# Mutating a minibinder against a gamma-glutamylcyclotransferase family protein

The target, a gamma-glutamylcyclotransferase family protein: MTDRSLPFFVYGTLRPGQRNHAHFLGGHCARIQPAVLPGALLHEGPGYPYLVADPDPRRRVHGELVTVRPGEFAQVLAALDLLEECRPDGSGLYVRRPLPVTVTTADSSTDTGATGTPGPGPTEQVTAWVYLAGPDEAARLRANPAPIASGSWPDPR

The starting minibinder, 93 residues long: RLFGRRGRRLSEEERERLRRELTEIKEELLEAFKKKLEERGVSKEKQEKAVEMALDLLEIVIEMAIEEAETDLGRIVRRMGDAFAIAYVYAVQ

The predicted pose of the binder on its target:
């Protein structure tokens, strides 16, 4: 049984430049694009963030959409499930869900800026695998929130 | 990271000792996993796929335990159990 081959939305320790990127994703990525997950909120955890769904679609989490090289998806998925403590029975620290993520499509050079400065390129929704706080952790965060208001981890402030 | 870095790095001697110990545990648990697959009637093709995936994941557990200086064997073995569960689901089911 194989889960659907989708890109991953990364927002924490798997982001480029963060401590798990090189080991788990380095050399495995065909593409990495800036991306935003709407309707979600980051919370600070013990050295990594938690992500929870939020009913306000204007709440956004910033990260990257990572597309894995052809033929490498199954091995990367298994390794990421291990890293994220995403157990097959749903009992782990994180759960994995397919969610729509907003990416900027390529070629911002086609805009009409006065000095050649590119404007925002077109955006599209892409379904991506997203790791969210599992049910126990989500319940704890609702009771004792630790929101990252910027929606970016590490928090640039 | 799998375990959360706990502080100081292990010495080279400590890393080698931990690796030997974890490799012995891995081999013991892998044999138990193979027996379980056989007892459940898993086809030979699926057994080979499950063992291959489990070995890849177990190497990750060992490497990260050493990199993150995790020396609590109970914590490490729990993550090896996770590796086997993942391998079973993706290769057998």
């Amino acid at each position: 049984m194989t889960d659907r081959s989708l890109p991953f939305f990364v927002y924490g320790t798997l982001r480029p430049g963060q401590r798990n990127h090189a080991h788990f994703l380095g050399g495995h990525c065909a593409r990495i694009q800036p991306a935003v997950l709407p309707g979600a909120l980051l919370h600070e955890g013990p050295g990594y963030p938690y992500l929870v769904a939020d009913p306000d679609p204007r709440r956004r989490v910033h990260g990257e959409l990572v597309t894995v090289r052809p033929g490498e998806f199954a091995q990367v998925l298994a390794a990421l499930d291990l890293l994220e403590e995403c157990r097959p029975d749903g009992s782990g620290l994180y759960v994995r869900r397919p969610l729509p993520v907003t990416v900027t499509t390529a070629d911002s050079s086609t805009d009409t800026g006065a000095t050649g400065t590119p404007g925002p390129g077109p955006t599209e929704q892409v379904t991506a695998w997203v790791y969210l706080a599992g049910p126990d952790e989500a319940a704890r965060l609702r009771a004792n929130p630790a929101p990252i208001a910027s929606g970016s981890w590490p928090d640039p402030r | 990271r799998l375990f959360g870095r706990r502080g100081r790095r292990l010495s080279e001697e400590e890393r080698e000792r931990l690796r030997r110990e974890l490799t012995e545990i891995k081999e013991e648990l892998l044999e138990a996993f193979k027996k379980k697959l056989e007892e459940r009637g898993v086809s030979k093709e699926k057994q080979e796929k499950a063992v291959e995936m489990a070995l890849d994941l177990l190497e990750i557990v060992i490497e990260m335990a050493i990199e993150e200086a995790e020396t609590d064997l109970g914590r490490i073995v729990r993550r090896m159990g996770d590796a086997f569960a993942i391998a079973y689901v993706y290769a057998v089911q």

The site centers on a target helix, where small A78 and A79 and bulkier L82 form a hydrophobic patch beside acidic D81. The target loop that follows adds E85, R87 and P88. The binder covers this surface mainly with helices 2 and 3. All structures and binding outcomes here are computed predictions, with no affinity measurements behind them.

## R78I+I86T

Predicted affinity is far lower with R78I+I86T, and no reliable bound arrangement emerges. In binder helix 3, R78 originally forms a salt bridge with target E85, while I86 rests against target A78, D81, L82 and P88. Losing either the charge pair or the hydrophobic cover could be responsible.

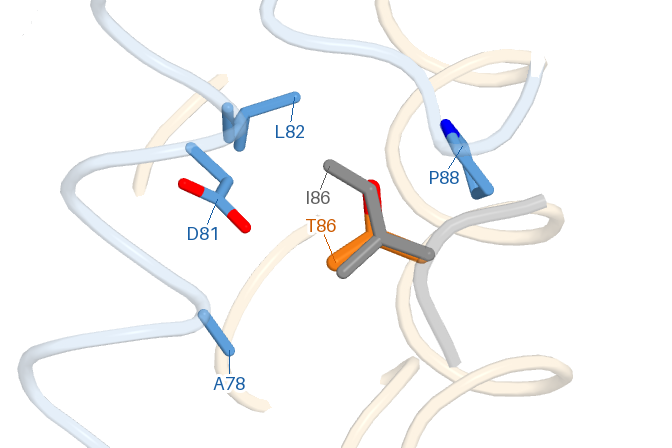
I86T near target A78, D81, L82 and P88, with the old side chain gray, the new one orange and target residues blue. Here and below, any dashes link polar atoms that lie close in one sampled model; the text follows the consensus of the predictions, so the two can differ.

## R1P+V89Y

The modelled interaction gets stronger with R1P+V89Y, which becomes the best design so far. At the binder's N-terminus, R1 sits near the similarly charged target R19, whereas proline lies against target Y48 and L93, plausibly trading repulsion for nonpolar contact. Binder residue 89, in helix 3, meets target P88 before and after. Either mutation may contribute.

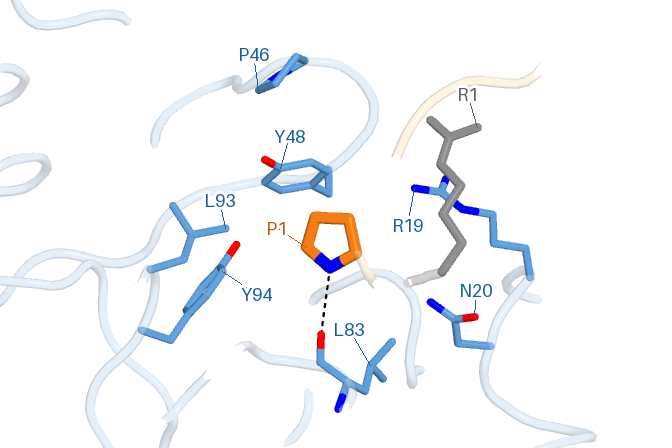
R1P with target R19, Y48, L93 and their neighbors.

## L2F+M53F+L57F+I86E

L2F+M53F+L57F+I86E is predicted to be severely damaging, leaving the binder without a dependable placement. The original side chains together cover the target helix between A78 and L83. Phenylalanines may crowd that surface, and the glutamate would bring negative charge close to target D81.

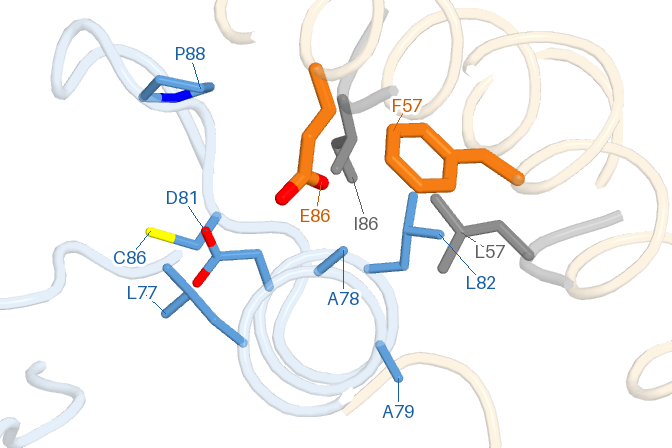
I86E and L57F around target A78, A79, D81 and L82.

## I86R+Y89W

I86R+Y89W is expected to reduce affinity sharply, and its binding geometry is uncertain. Beforehand, binder I86 contacts target A78, D81 and L82, and binder Y89 contacts target P88. Arginine could complement the aspartate but may suit its nonpolar neighbors poorly, or tryptophan may be too large.

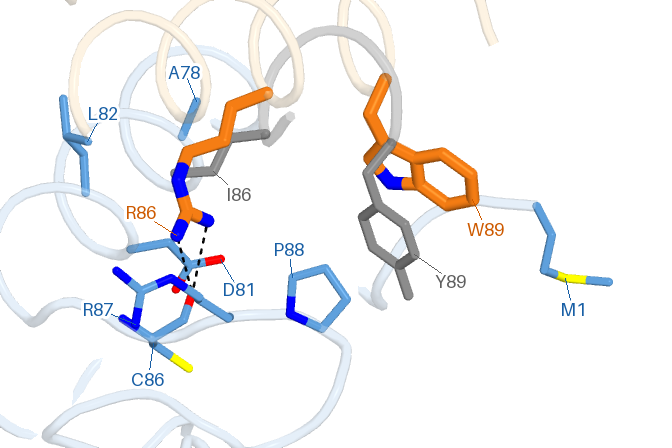
I86R and Y89W beside target D81, L82 and P88.

## D56F

D56F is predicted to stabilize the complex and is carried forward. The aspartate in binder helix 2 has no lasting target partner, while phenylalanine reaches target Q75 and A79. Binder M64 also gains contact with target F24. This lone mutation earns the credit, probably because its ring buries more of the target helix.

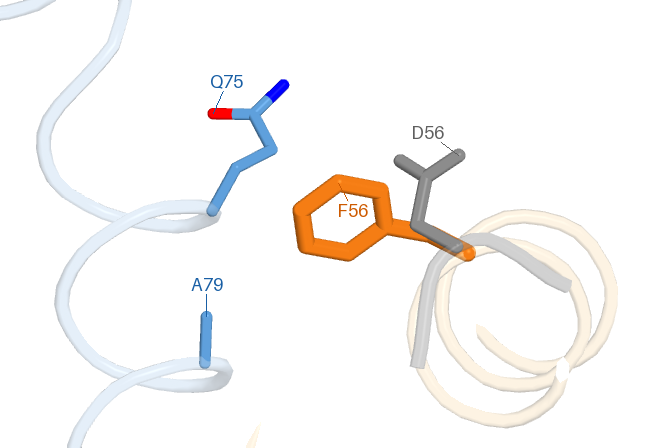
D56F with target Q75 and A79.

## L55I+A85T+I86L+Q93E

Predicted affinity is higher with L55I+A85T+I86L+Q93E, the new best design so far. In binder helix 3, T85 firms up alanine's glancing contact with target P88, and L86 keeps target D81 and L82 while exchanging A78 for P88. Binder I55 makes no steady contact, and E93 only grazes target M1. A closer fit around the target's proline may explain the gain, though no mutation is isolated.

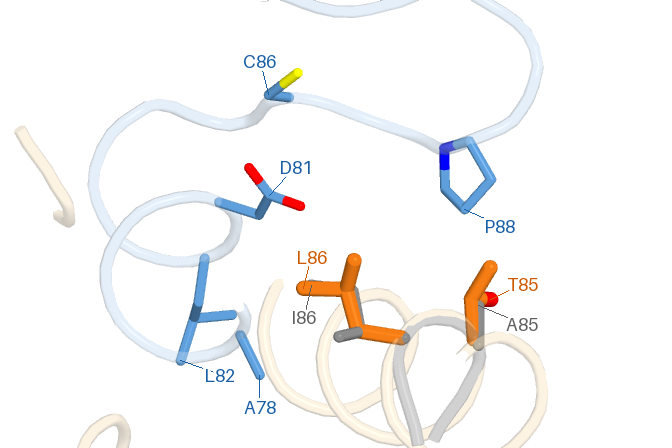
I86L and A85T near target D81, L82 and P88.

## L2P+R75L

Predicted affinity is essentially unchanged by L2P+R75L, which is not kept. Binder residue 2 moves from target L82 and L83 to target Y48 and L93, while binder P1 shifts toward target T13, R19 and L83. Binder R79 loses its hold on target L82 and E85, so gains and losses may cancel. Neither side chain at binder position 75 engages the target.

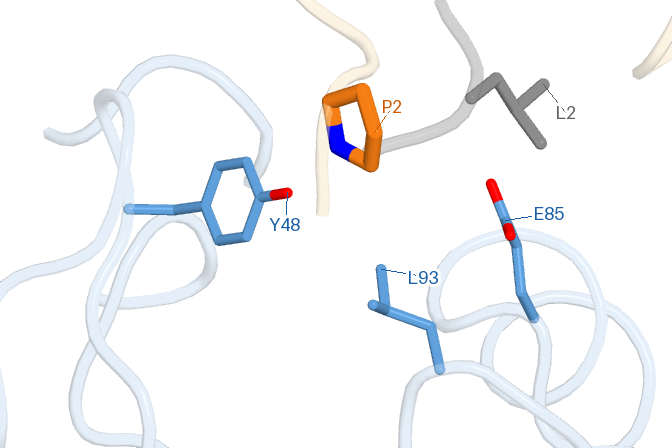
L2P with target Y48, E85 and L93, the old binder overlaid on the new pose.

## M53E+F56L

With M53E+F56L, the modelled interaction gets much weaker. In binder helix 2, M53 sits against target A78, but glutamate merely skims that area. Leucine loses the phenylalanine's contacts with target Q75 and A79. Both changes appear to strip hydrophobic cover from the target helix.

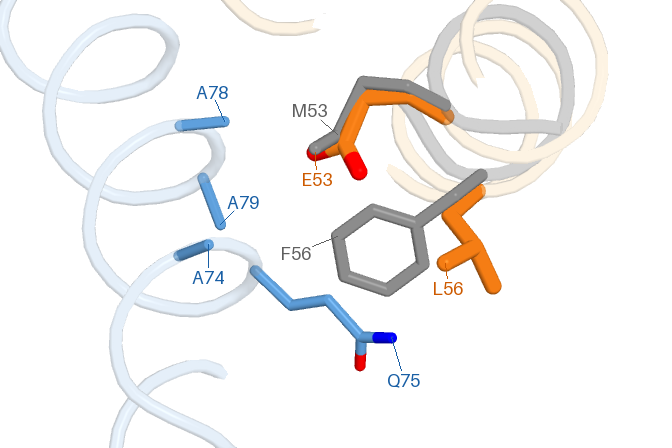
M53E and F56L facing target A74, Q75, A78 and A79.

## P1A+L2V+L57Y+E63L

P1A+L2V+L57Y+E63L is predicted to destabilize the complex greatly, and no trustworthy pose results. The smaller N-terminal residues may loosen contacts with target Y48, L93, L82 and L83, while tyrosine may not fit against target A78 and L82. Binder E63 only brushes target H23 to begin with.

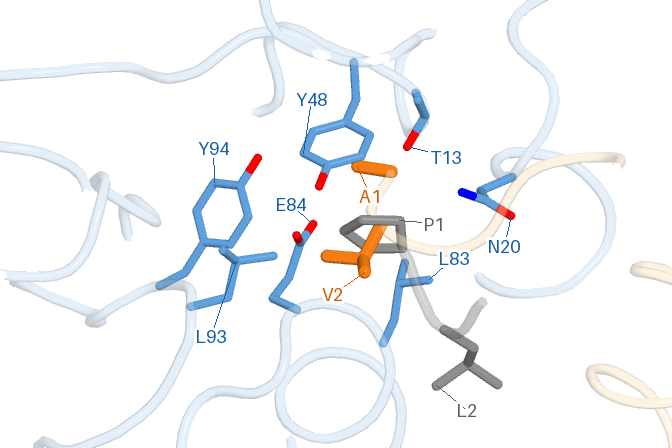
P1A and L2V overlaid on the earlier design's pose, near target Y48, L83 and L93.

## L57N

On its own, L57N makes predicted affinity far lower. The binder's leucine rests on target A78 and L82. Asparagine hydrogen-bonds to the target A78 backbone and touches A79 and L82, but binder M53 and I60 lose target A78 and A79, respectively. The new bond apparently cannot repay the cost of burying a polar amide and disturbing its neighbors.

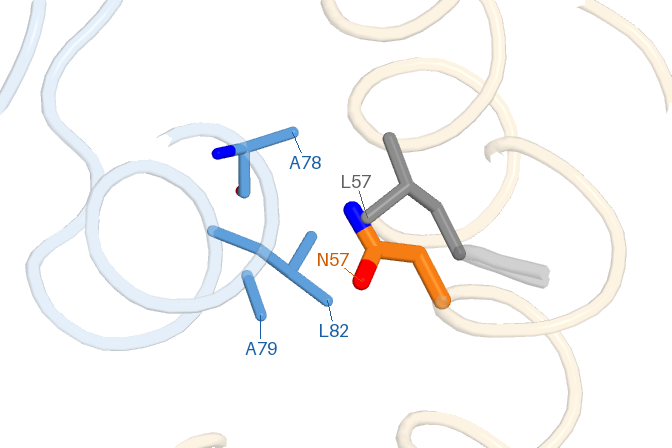
L57N against target A78, A79 and L82.

## L2R+F56Q+V61E+A83S

L2R+F56Q+V61E+A83S is expected to reduce affinity greatly. Binder residue 2 gives up target L82 and L83 for a backbone hydrogen bond to target N20. Binder Q56 bonds to the target Q75 backbone but loses A79. Binder E61 keeps little of valine's contact with target L82, and position 83 stays marginal. Again, hydrogen bonds seem a poor substitute for nonpolar packing.

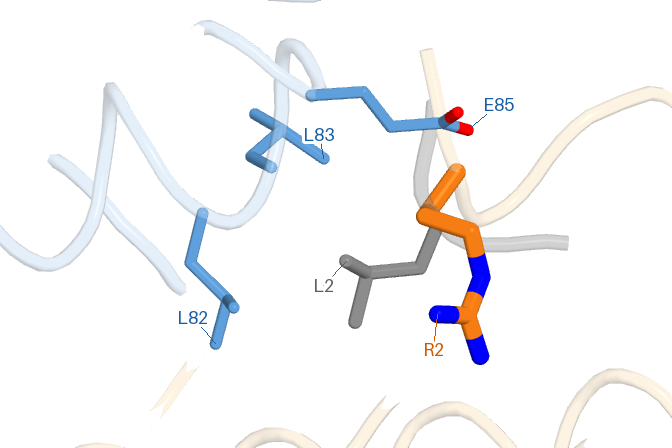
L2R with target L82, L83 and E85.

## L57I+Y89R

The modelled interaction gets weaker with L57I+Y89R. Both residues keep their partners, with isoleucine adding target A79 and arginine adding target M1. However, binder I60 loses target A79 and L82, and binder P1 loses target L93. The branched isoleucine may shift helix 2, though the arginine could also matter.

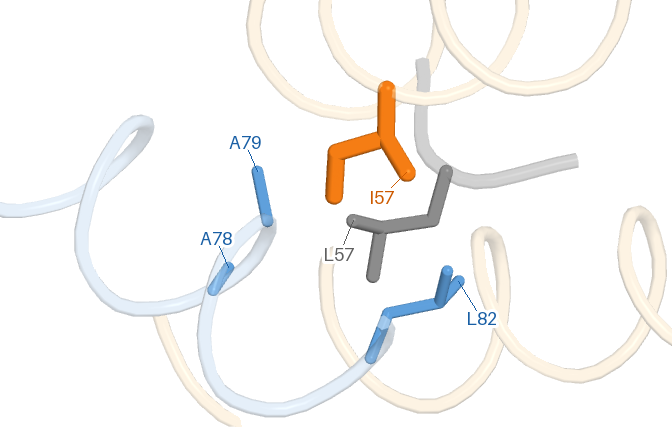
L57I beside target A78, A79 and L82.

## F56S+L86H

F56S+L86H is predicted to be highly damaging. Serine replaces the ring's packing with a hydrogen bond to target Q75. Histidine still meets target D81, L82 and P88 but is more polar than leucine, and binder I60 loses target A79 and L82. Reduced hydrophobic burial is a likely cause.

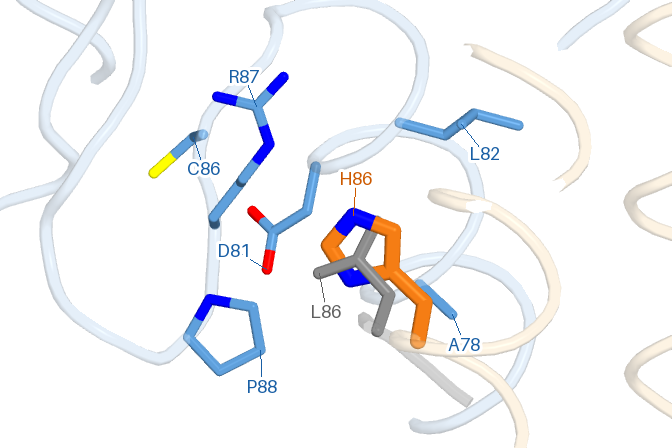
L86H among target D81, L82 and P88.

## L57V+L86Q

Predicted affinity is much lower for L57V+L86Q. The shorter valine no longer reaches target L82, glutamine makes only faint contacts, and binder I60 slips off target A79 and L82. Together, these changes probably leave the center of the site poorly covered.

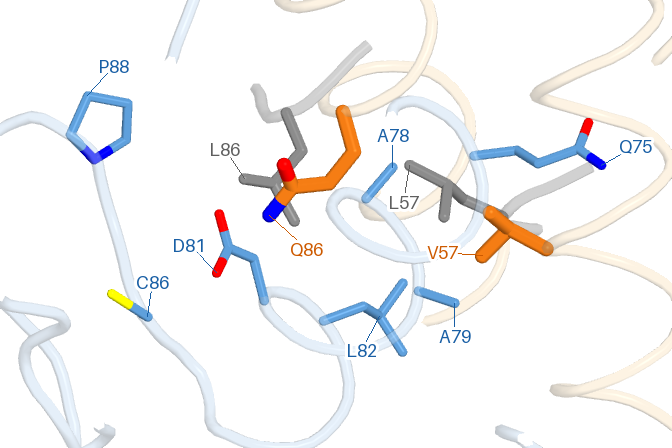
L86Q and L57V around target A78, A79, D81 and L82.

## A83P+Y90E

A83P+Y90E is predicted to destabilize the complex severely. Binder Y90 hydrogen-bonds to target D3, D81 and R96 and leans on target L77 and A78. Glutamate loses all of this and just grazes target A74. Proline gains contact with target L82 but may distort binder helix 3.

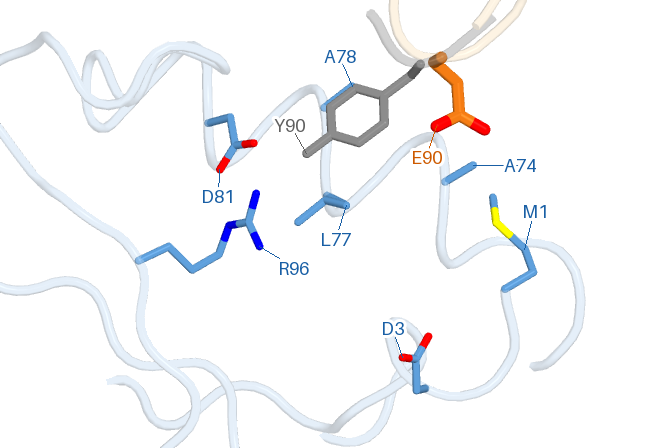
Y90E with target D3, L77, A78, D81 and R96.

## F56Y+Y89F

F56Y+Y89F is expected to reduce affinity. Binder residue 56 gains a hydroxyl and still meets target Q75 and A79, while residue 89 loses one and still meets target P88. Elsewhere, binder L57 gains target A79 and binder P1 loses target L93. These contacts do not clearly explain the decline.

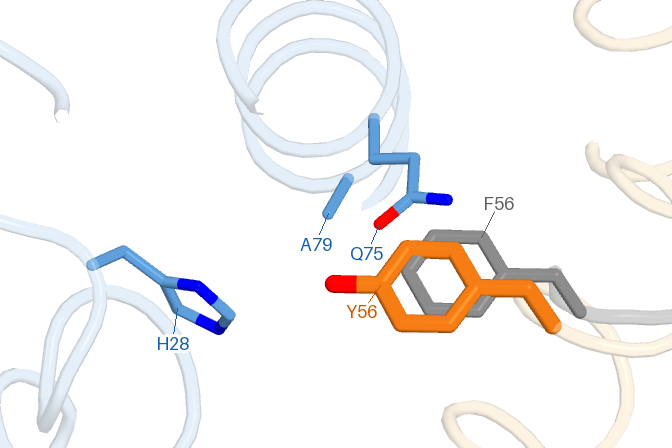
F56Y near target H28, Q75 and A79.

## The final design and what the target wants

The best design overall carries R1P+L55I+D56F+A85T+I86L+V89Y+Q93E, and its predicted affinity is far higher than the starting design's.

Its sequence: PLFGRRGRRLSEEERERLRRELTEIKEELLEAFKKKLEERGVSKEKQEKAVEMAIFLLEIVIEMAIEEAETDLGRIVRRMGDAFTLAYYYAVE

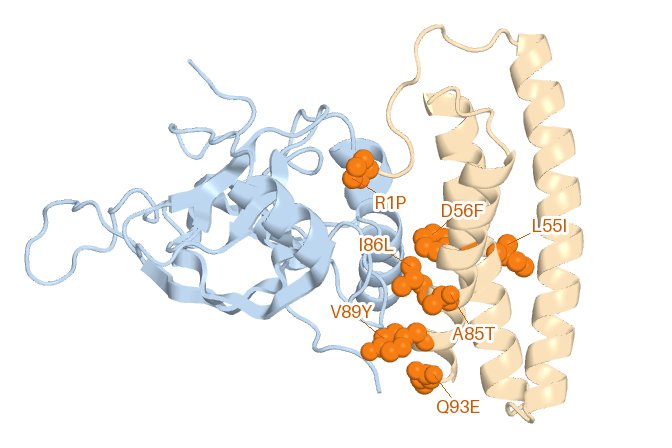
The final complex, with the target pale blue, the binder pale orange and mutated side chains as orange spheres.

The predictions favor a closely fitted hydrophobic face over target A78, A79 and L82. Binder helix 2 supplies M53, F56, L57, I60 and V61, with the clearest evidence for phenylalanine at 56 and leucine at 57. On binder helix 3, they favor an aliphatic residue at 86, T85 and Y89 around target P88, and the hydrogen-bonding ring of Y90. Binder R79 and D82 add polar links to the target's L82 backbone and R87, while an uncharged proline at the binder's N-terminus suits target Y48 and L93.

The predictions disfavor polar replacements on the hydrophobic face, even those that add hydrogen bonds. Reshaping binder L57 or putting a polar or charged residue at binder position 86 also looks best avoided, although most of that evidence comes from combined mutations.